Designing a minibinder against an integrase DNA-binding domain-containing protein

Target, from Pseudomonadota (possibly a single domain): MPIDMQCRTAKPKEKFYRLNDFNGLYLEVKPNGKKAWRYRFTLNGKSSMFALGEYPTVELAEARERCEQARKQVADGVSPTQARQLDKIRKVNDASNTFELIAKE

Starting binder: MDKLDRAIELAEEKLGEPVENAFEIEDKKYGKFYGLVAIIEEDEEEKGKQKIRYIFLDKNFEVKEIKELTFNRLFTEDELEEILKKELEKLLQ

Predicted structure:
Amino acid sequence: MPIDMQCRTAKPKEKFYRLNDFNGLYLEVKPNGKKAWRYRFTLNGKSSMFALGEYPTVELAEARERCEQARKQVADGVSPTQARQLDKIRKVNDASNTFELIAKE
Amino acid sequence: MDKLDRAIELAEEKLGEPVENAFEIEDKKYGKFYGLVAIIEEDEEEKGKQKIRYIFLDKNFEVKEIKELTFNRLFTEDELEEILKKELEKLLQ
């Protein structure tokens, strides 16, 4: 059975579970039925998971391509997870506080 | 399976959530611990809040603490590690 068919037909269970691919890429199947591509890596003695998108919007071939890009960042000593978290924090804080900051000054 | 991966697997079983971050924390007196964090997304998107559930395991993979914390801002991985280090210091006092 092709790995893509496994992704399509995977059914939710009481707990999340994973369908493993290669190079640290896997599909995480949540109890609510959502299927998320994740890349697991270790950098500086820390383990992190990096989100690569949701199935089927992001299919296996694209997930593998995104995983390869993230692997290159890790090879350069850069945590893609940390970078995305920092960017997310900046966007949330800007949206929440932009008017307040301007009003105070 | 290396020790950090084993710790993650045990933590996911205990927390019921995917582990987003896992840290090894060395204590000078008591040795190595594992700090493992799940991020609970429901509060994060609505108000810039972040809810986490974490677990500490000792070097023998025994549970030392499971706790849930809610913050009014989002934290980076490095910030979460510092928070866990402080919580471990409190636990070991």

The site spans the target's strands and a helix. Binder Glu20 and Ala22 pair backbones with target Met49 and Ser47, while binder Glu77 and Asp78 meet the helix at target Gln82. All structures and outcomes here are computed, and none has been measured. Each variant makes swaps in the best binder so far, called the parent, and is compared with it.

Q: What do I8T, E44K and L74W do? Binder Leu74 rests on target Lys88 and Ile89, Ile8 grazes target Ser47, and Glu44 has no steady partner.

A: They are predicted to diminish binding. No reliable pose emerges, so contacts cannot explain why.

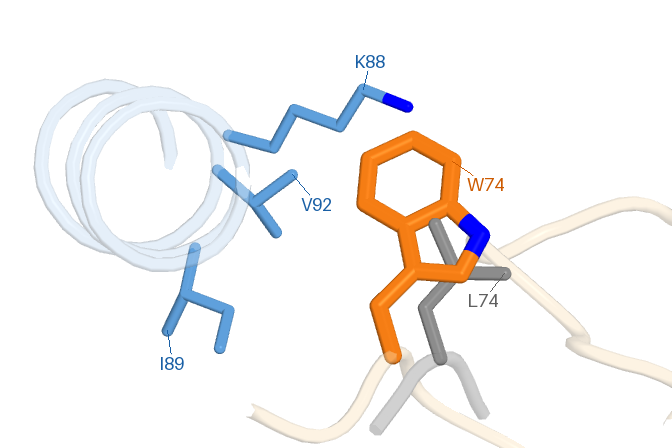
L74W beside target Lys88, Ile89 and Val92, with the old side chain gray, the new orange and target residues blue. Dashes in these pictures mark polar contacts in a single prediction; a bond that most other predictions lack is treated as absent in the text.

Q: What about E20D and K49F? Binder Glu20 forms a salt bridge with target Arg38 besides its backbone pairing; binder Lys49 makes no lasting contact.

A: The modelled interface improves, and this becomes the parent. Asp20 keeps the pairing but loses the bridge, Phe49 finds no partner, and binder Glu44 now touches target Lys88. These contacts do not clearly explain the gain.

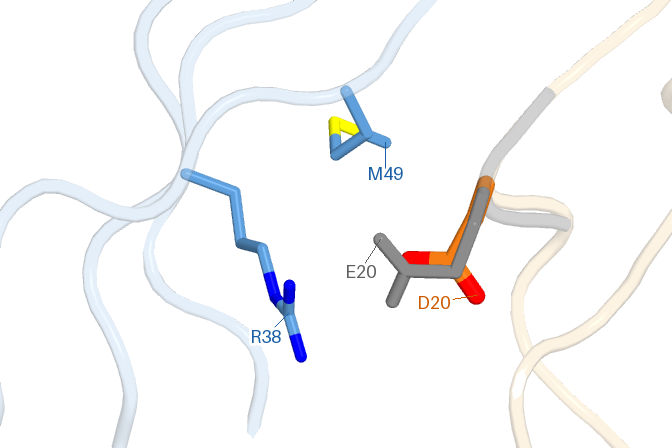
E20D with target Arg38 and Met49.

Q: How do D20I, E77Q and D78T fare? Asp20 pairs with target Met49. Glu77 hydrogen-bonds to target Ser48, Ser79 and Gln82, and Asp78 also bonds to Gln82.

A: The variant is a poorer predicted binder. Ile20 stays paired, but Gln77 keeps only the Ser48 bond and Thr78 merely brushes Gln82. The two acids may accept hydrogen bonds better here than their neutral replacements.

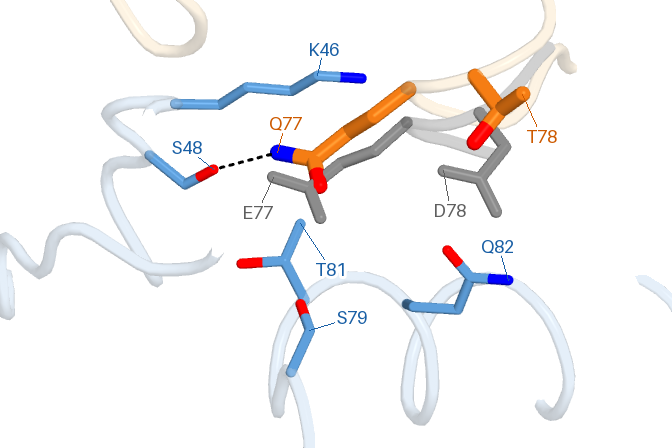
E77Q and D78T with target Lys46, Ser48, Ser79, Thr81 and Gln82.

Q: What follows from E12D, E17F and E77D? Glu12 touches target Phe16 and bridges to target Arg18, Glu17 grazes that phenylalanine, and Glu77 bonds to the target serines.

A: The calculation strongly disfavors them, and the binder cannot be placed reliably. Aspartate keeps the charge but is one carbon shorter, so reach may matter at position 12 or 77.

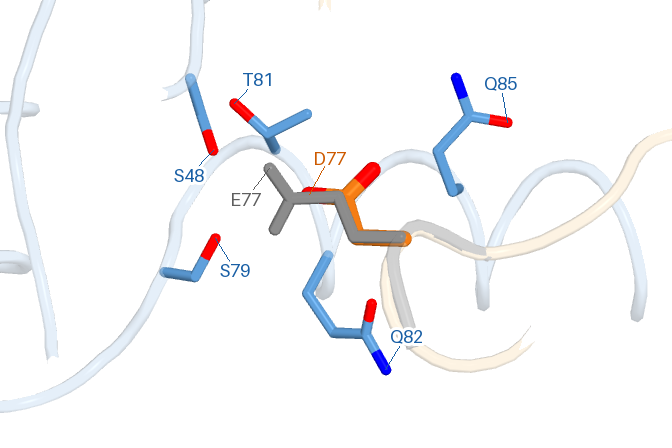
E77D, laid onto the parent's pose, with target Ser48, Ser79 and Gln82.

Q: And A22D with E77M? Ala22 pairs with target Ser47, next to Glu77's partner Ser48.

A: This is a far poorer predicted binder, without a dependable pose. Methionine cannot reproduce glutamate's side-chain hydrogen bonds, though the new charge at position 22 could also contribute.

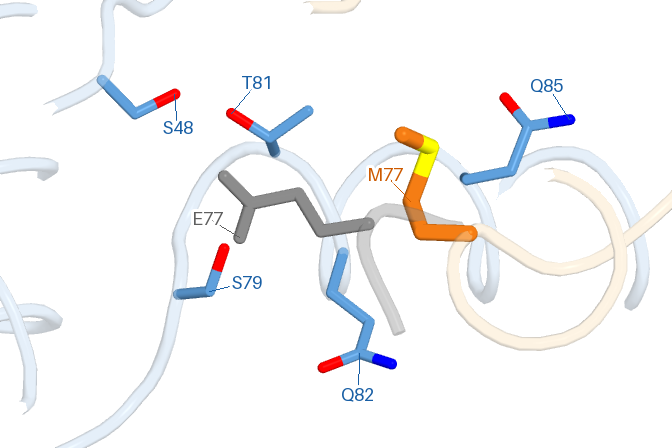
E77M with target Ser48, Ser79 and Gln82.

Q: What happens with E17A, F75L and T76S? Thr76 lies against target Gln82, Gln85 and Leu86. Glu17 skims target Phe16, and Phe75 skims target Gln85 and Ile89.

A: The modelled interface deteriorates. Ala17 still skims Phe16, Leu75 loses contact, and Ser76 only grazes Gln85. Threonine's methyl group may supply packing that serine lacks.

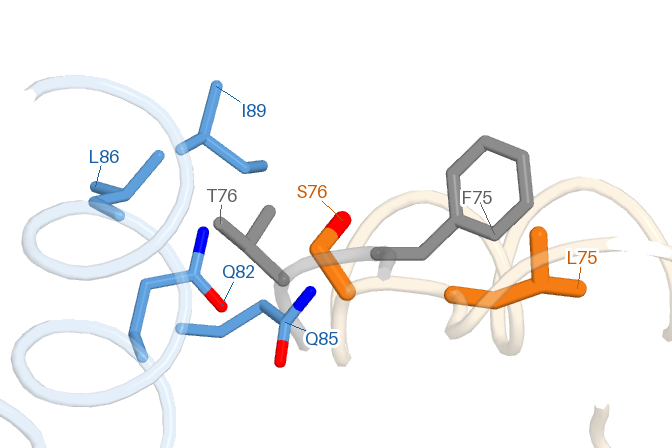
T76S and F75L with target Gln82, Gln85, Leu86 and Ile89.

Q: What do L74I and F75P do in that loop? Leu74 rests on target Lys88 and Ile89, while Phe75 touches the same helix lightly.

A: They are predicted to boost binding and are carried forward. Ile74 only brushes target Gln85, but Pro75 bonds to it through the backbone and meets target Leu101. Binder Arg73 gains target Ile89, and binder Glu41 bridges to target Lys30. Proline may hold the loop in a suitable shape, although neither swap is tested alone.

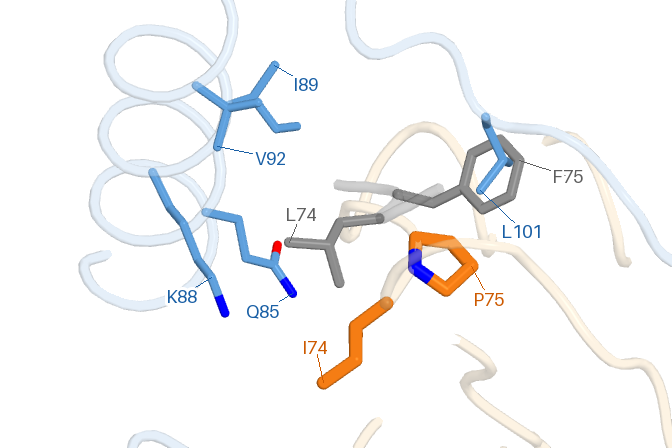
F75P and L74I with target Gln85, Lys88, Ile89 and Leu101.

Q: How about E12R and D20N? Glu12 engages target Phe16 and Arg18, and Asp20 pairs with target Met49.

A: They are predicted to be very harmful. Arg12 keeps Phe16 but bridges to target Glu28 instead, Asn20 stays paired, and binder Glu41 loses its bridge. Removing two acids and adding a base probably suits this lysine- and arginine-rich surface poorly.

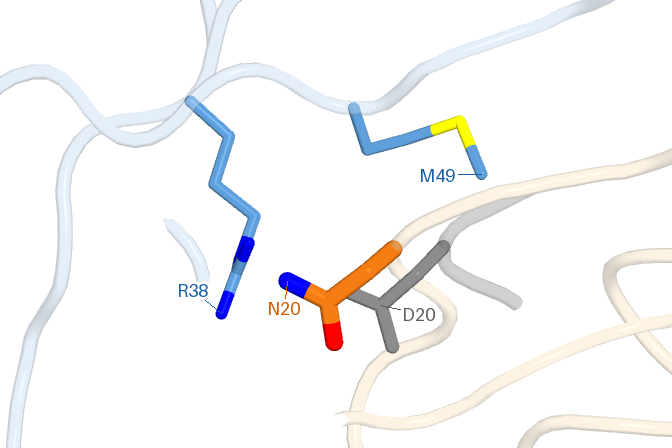
D20N with target Arg38 and Met49.

Q: What comes of A22G and D78H? Ala22 pairs with target Ser47, and Asp78 bonds to target Gln82 through both backbone and side chain.

A: The modelled interface deteriorates sharply. Gly22 stays paired, but His78 has no steady contact. The lost Gln82 bonds, a strand loosened by glycine, or both could be responsible.

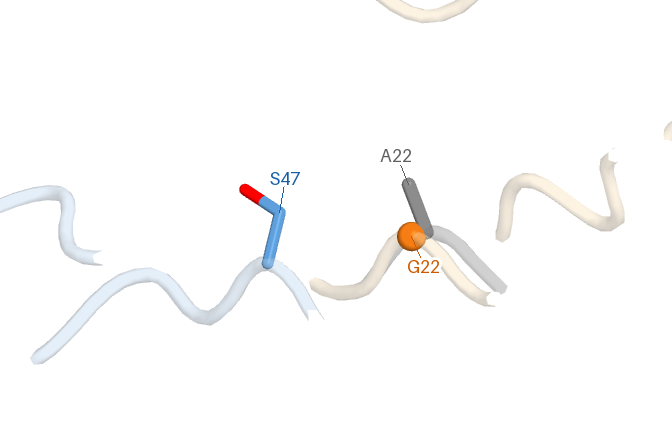
A22G with target Ser47.

Q: What about A22L and T70Q? Ala22 pairs with target Ser47, and Thr70 with target Lys104, in the C-terminal tail.

A: They are predicted to be harmless but no help, so the parent stays. Leu22 keeps its pairing, and Gln70 pairs with target Ile102 instead. Because these bonds use the backbone, they may tolerate some variety in side chains.

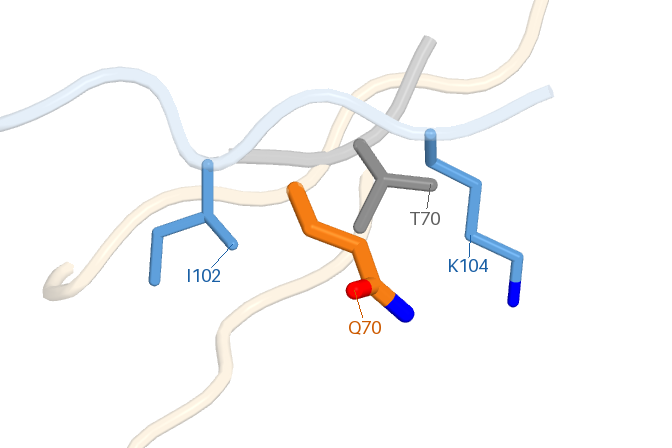
T70Q with target Ile102 and Lys104.

Q: How do I8L and R73M fare? Ile8 grazes target Arg40 and Ser47. Arg73 lies against target Ile89, Phe99 and Leu101 and bonds to Phe99's backbone.

A: They are predicted to diminish binding greatly. Leu8 settles against Arg40, but Met73 holds none of arginine's contacts. Arginine's long stem and hydrogen-bonding tip seem suited to linking the target's helix and tail.

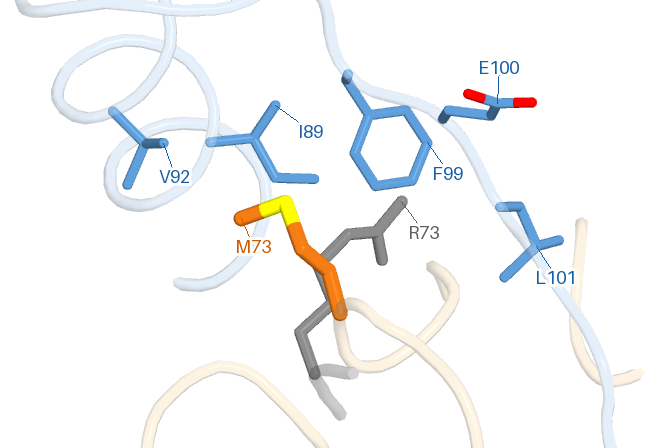
R73M with target Ile89, Phe99 and Leu101.

Q: And E77R with I83W? Glu77 bonds to target Ser48, Ser79, Gln82 and Gln85, while Ile83 just reaches target Leu101.

A: The pair is strongly disfavored by the calculation. Arg77 keeps Ser48 but leaves the helix for target Lys46, and Trp83 meets target Ala103. A positive charge probably fits badly near the start of the target helix, where acids are generally preferred.

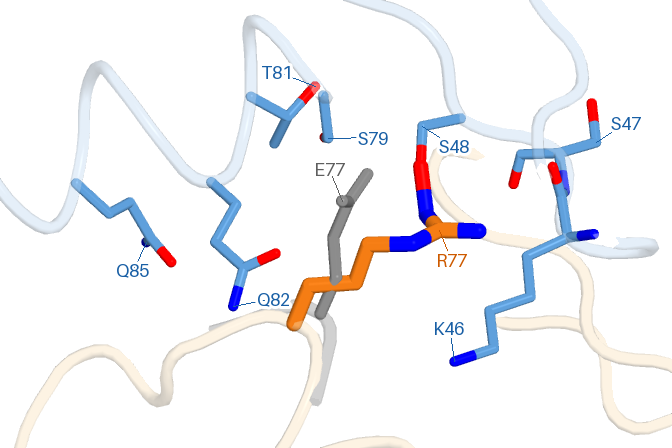
E77R with target Lys46, Ser48, Ser79 and Gln82.

Q: What do E9R, L10V and F23Y do? Phe23 leans on target Lys46; binder Glu9 and Leu10 have no steady target partners.

A: The variant is a better predicted binder and becomes the parent. Tyr23 still leans on Lys46, and Arg9 and Val10 remain unengaged. Binder Phe49 and Thr70 gain target Ile102, and binder Leu69 gains target Leu101. The benefit may be indirect, through a better fit to the tail, and cannot be assigned to one swap.

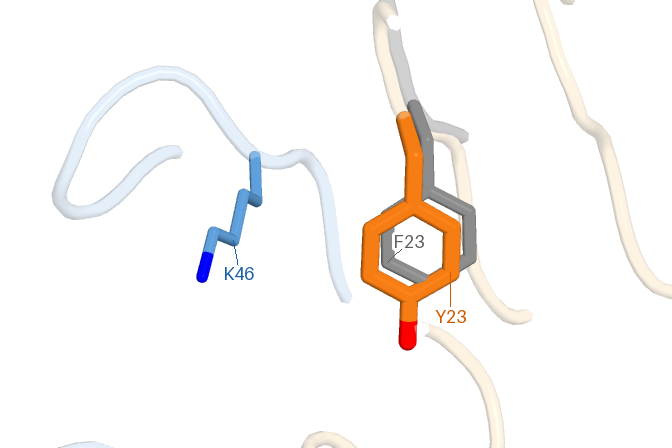
F23Y with target Lys46.

Q: What happens with G16D, E65K and P75Y? Gly16 grazes target Phe16, Glu65 has no lasting contact, and Pro75 now rests on target Phe99.

A: Predicted binding is greatly diminished. The binder shifts, Asp16 meets target Lys15, Lys65 and Tyr75 lack partners, and the newly gained tail contacts disappear. Losing proline's constraint on the loop is a plausible cause.

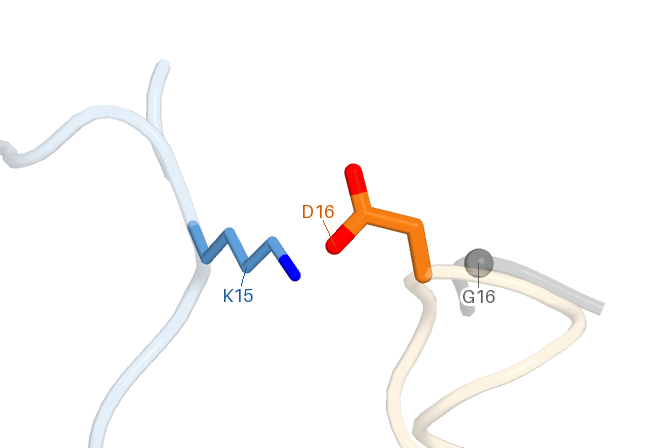
G16D with target Lys15.

Q: How about P75A, D78L and E79P? Binder Pro75 and Glu79 both touch target Phe99, and Asp78 bonds to target Gln82.

A: This is a much poorer predicted binder. The pose moves, all three positions disengage, and other tail contacts go too. Leucine cannot replace aspartate's polar bonding, and proline at 79 may distort the binder's helix.

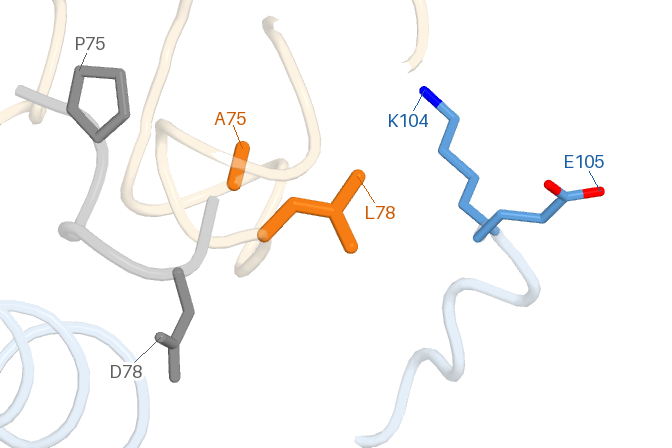
D78L and P75A, with the parent laid onto the new pose, and target Lys104 and Glu105.

Q: What follows from E12G, G16M and T70M? Glu12 engages target Phe16 and Arg18, Gly16 grazes that phenylalanine, and Thr70 pairs with target Ile102.

A: They are predicted to be harmful. Gly12 loses both partners, while Met16 meets target Lys15 and Met70 extends its pairing to target Ala103. The loss at position 12 may outweigh those additions.

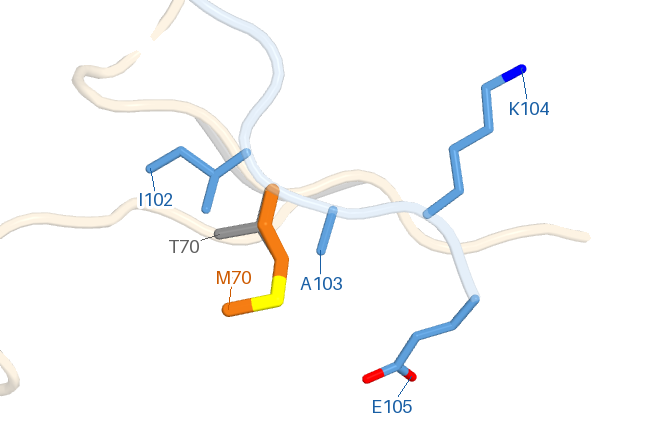
T70M with target Ile102, Ala103, Lys104 and Glu105.

The best design carries E9R, L10V, E20D, F23Y, K49F, L74I and F75P. It is a far better predicted binder than the start, with a confidently modelled interface.

Final binder: MDKLDRAIRVAEEKLGEPVDNAYEIEDKKYGKFYGLVAIIEEDEEEKGFQKIRYIFLDKNFEVKEIKELTFNRIPTEDELEEILKKELEKLLQ

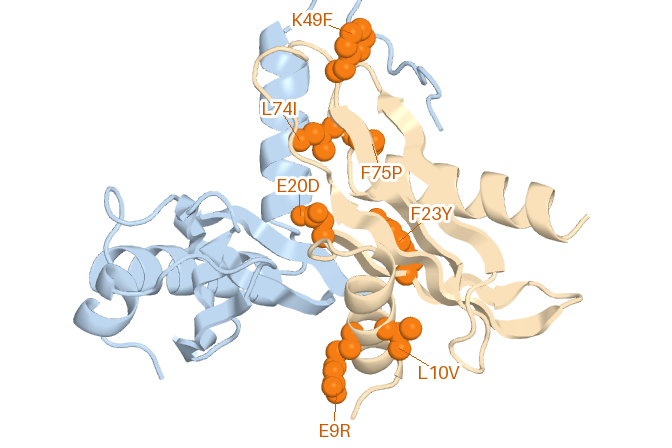
The final complex, with the target pale blue, the binder pale orange and changed side chains as orange spheres.

The predictions favor a binder that pairs its backbone with two stretches of the target: positions 20 and 22 with target Met49 and Ser47, and positions 70 and 72 with target Ile102 and Glu100. Side chains at 22 and 70 have some freedom. Hydrophobic binder residues Phe49, Leu69, Phe71 and Ile83 cover the target's Phe99, Leu101 and Ile102, and an aromatic ring at 23 rests on target Lys46.

They also favor glutamate at 12 for target Phe16 and Arg18, glutamate at 77 for target Ser48 and Ser79, aspartate at 78 for target Gln82, and arginine at 73 with proline at 75 beside the target's tail. Variants that shorten, neutralize or reverse those acids, or replace Arg73 or Pro75, are all disfavored. Such changes look best avoided, although each is seen only alongside other swaps.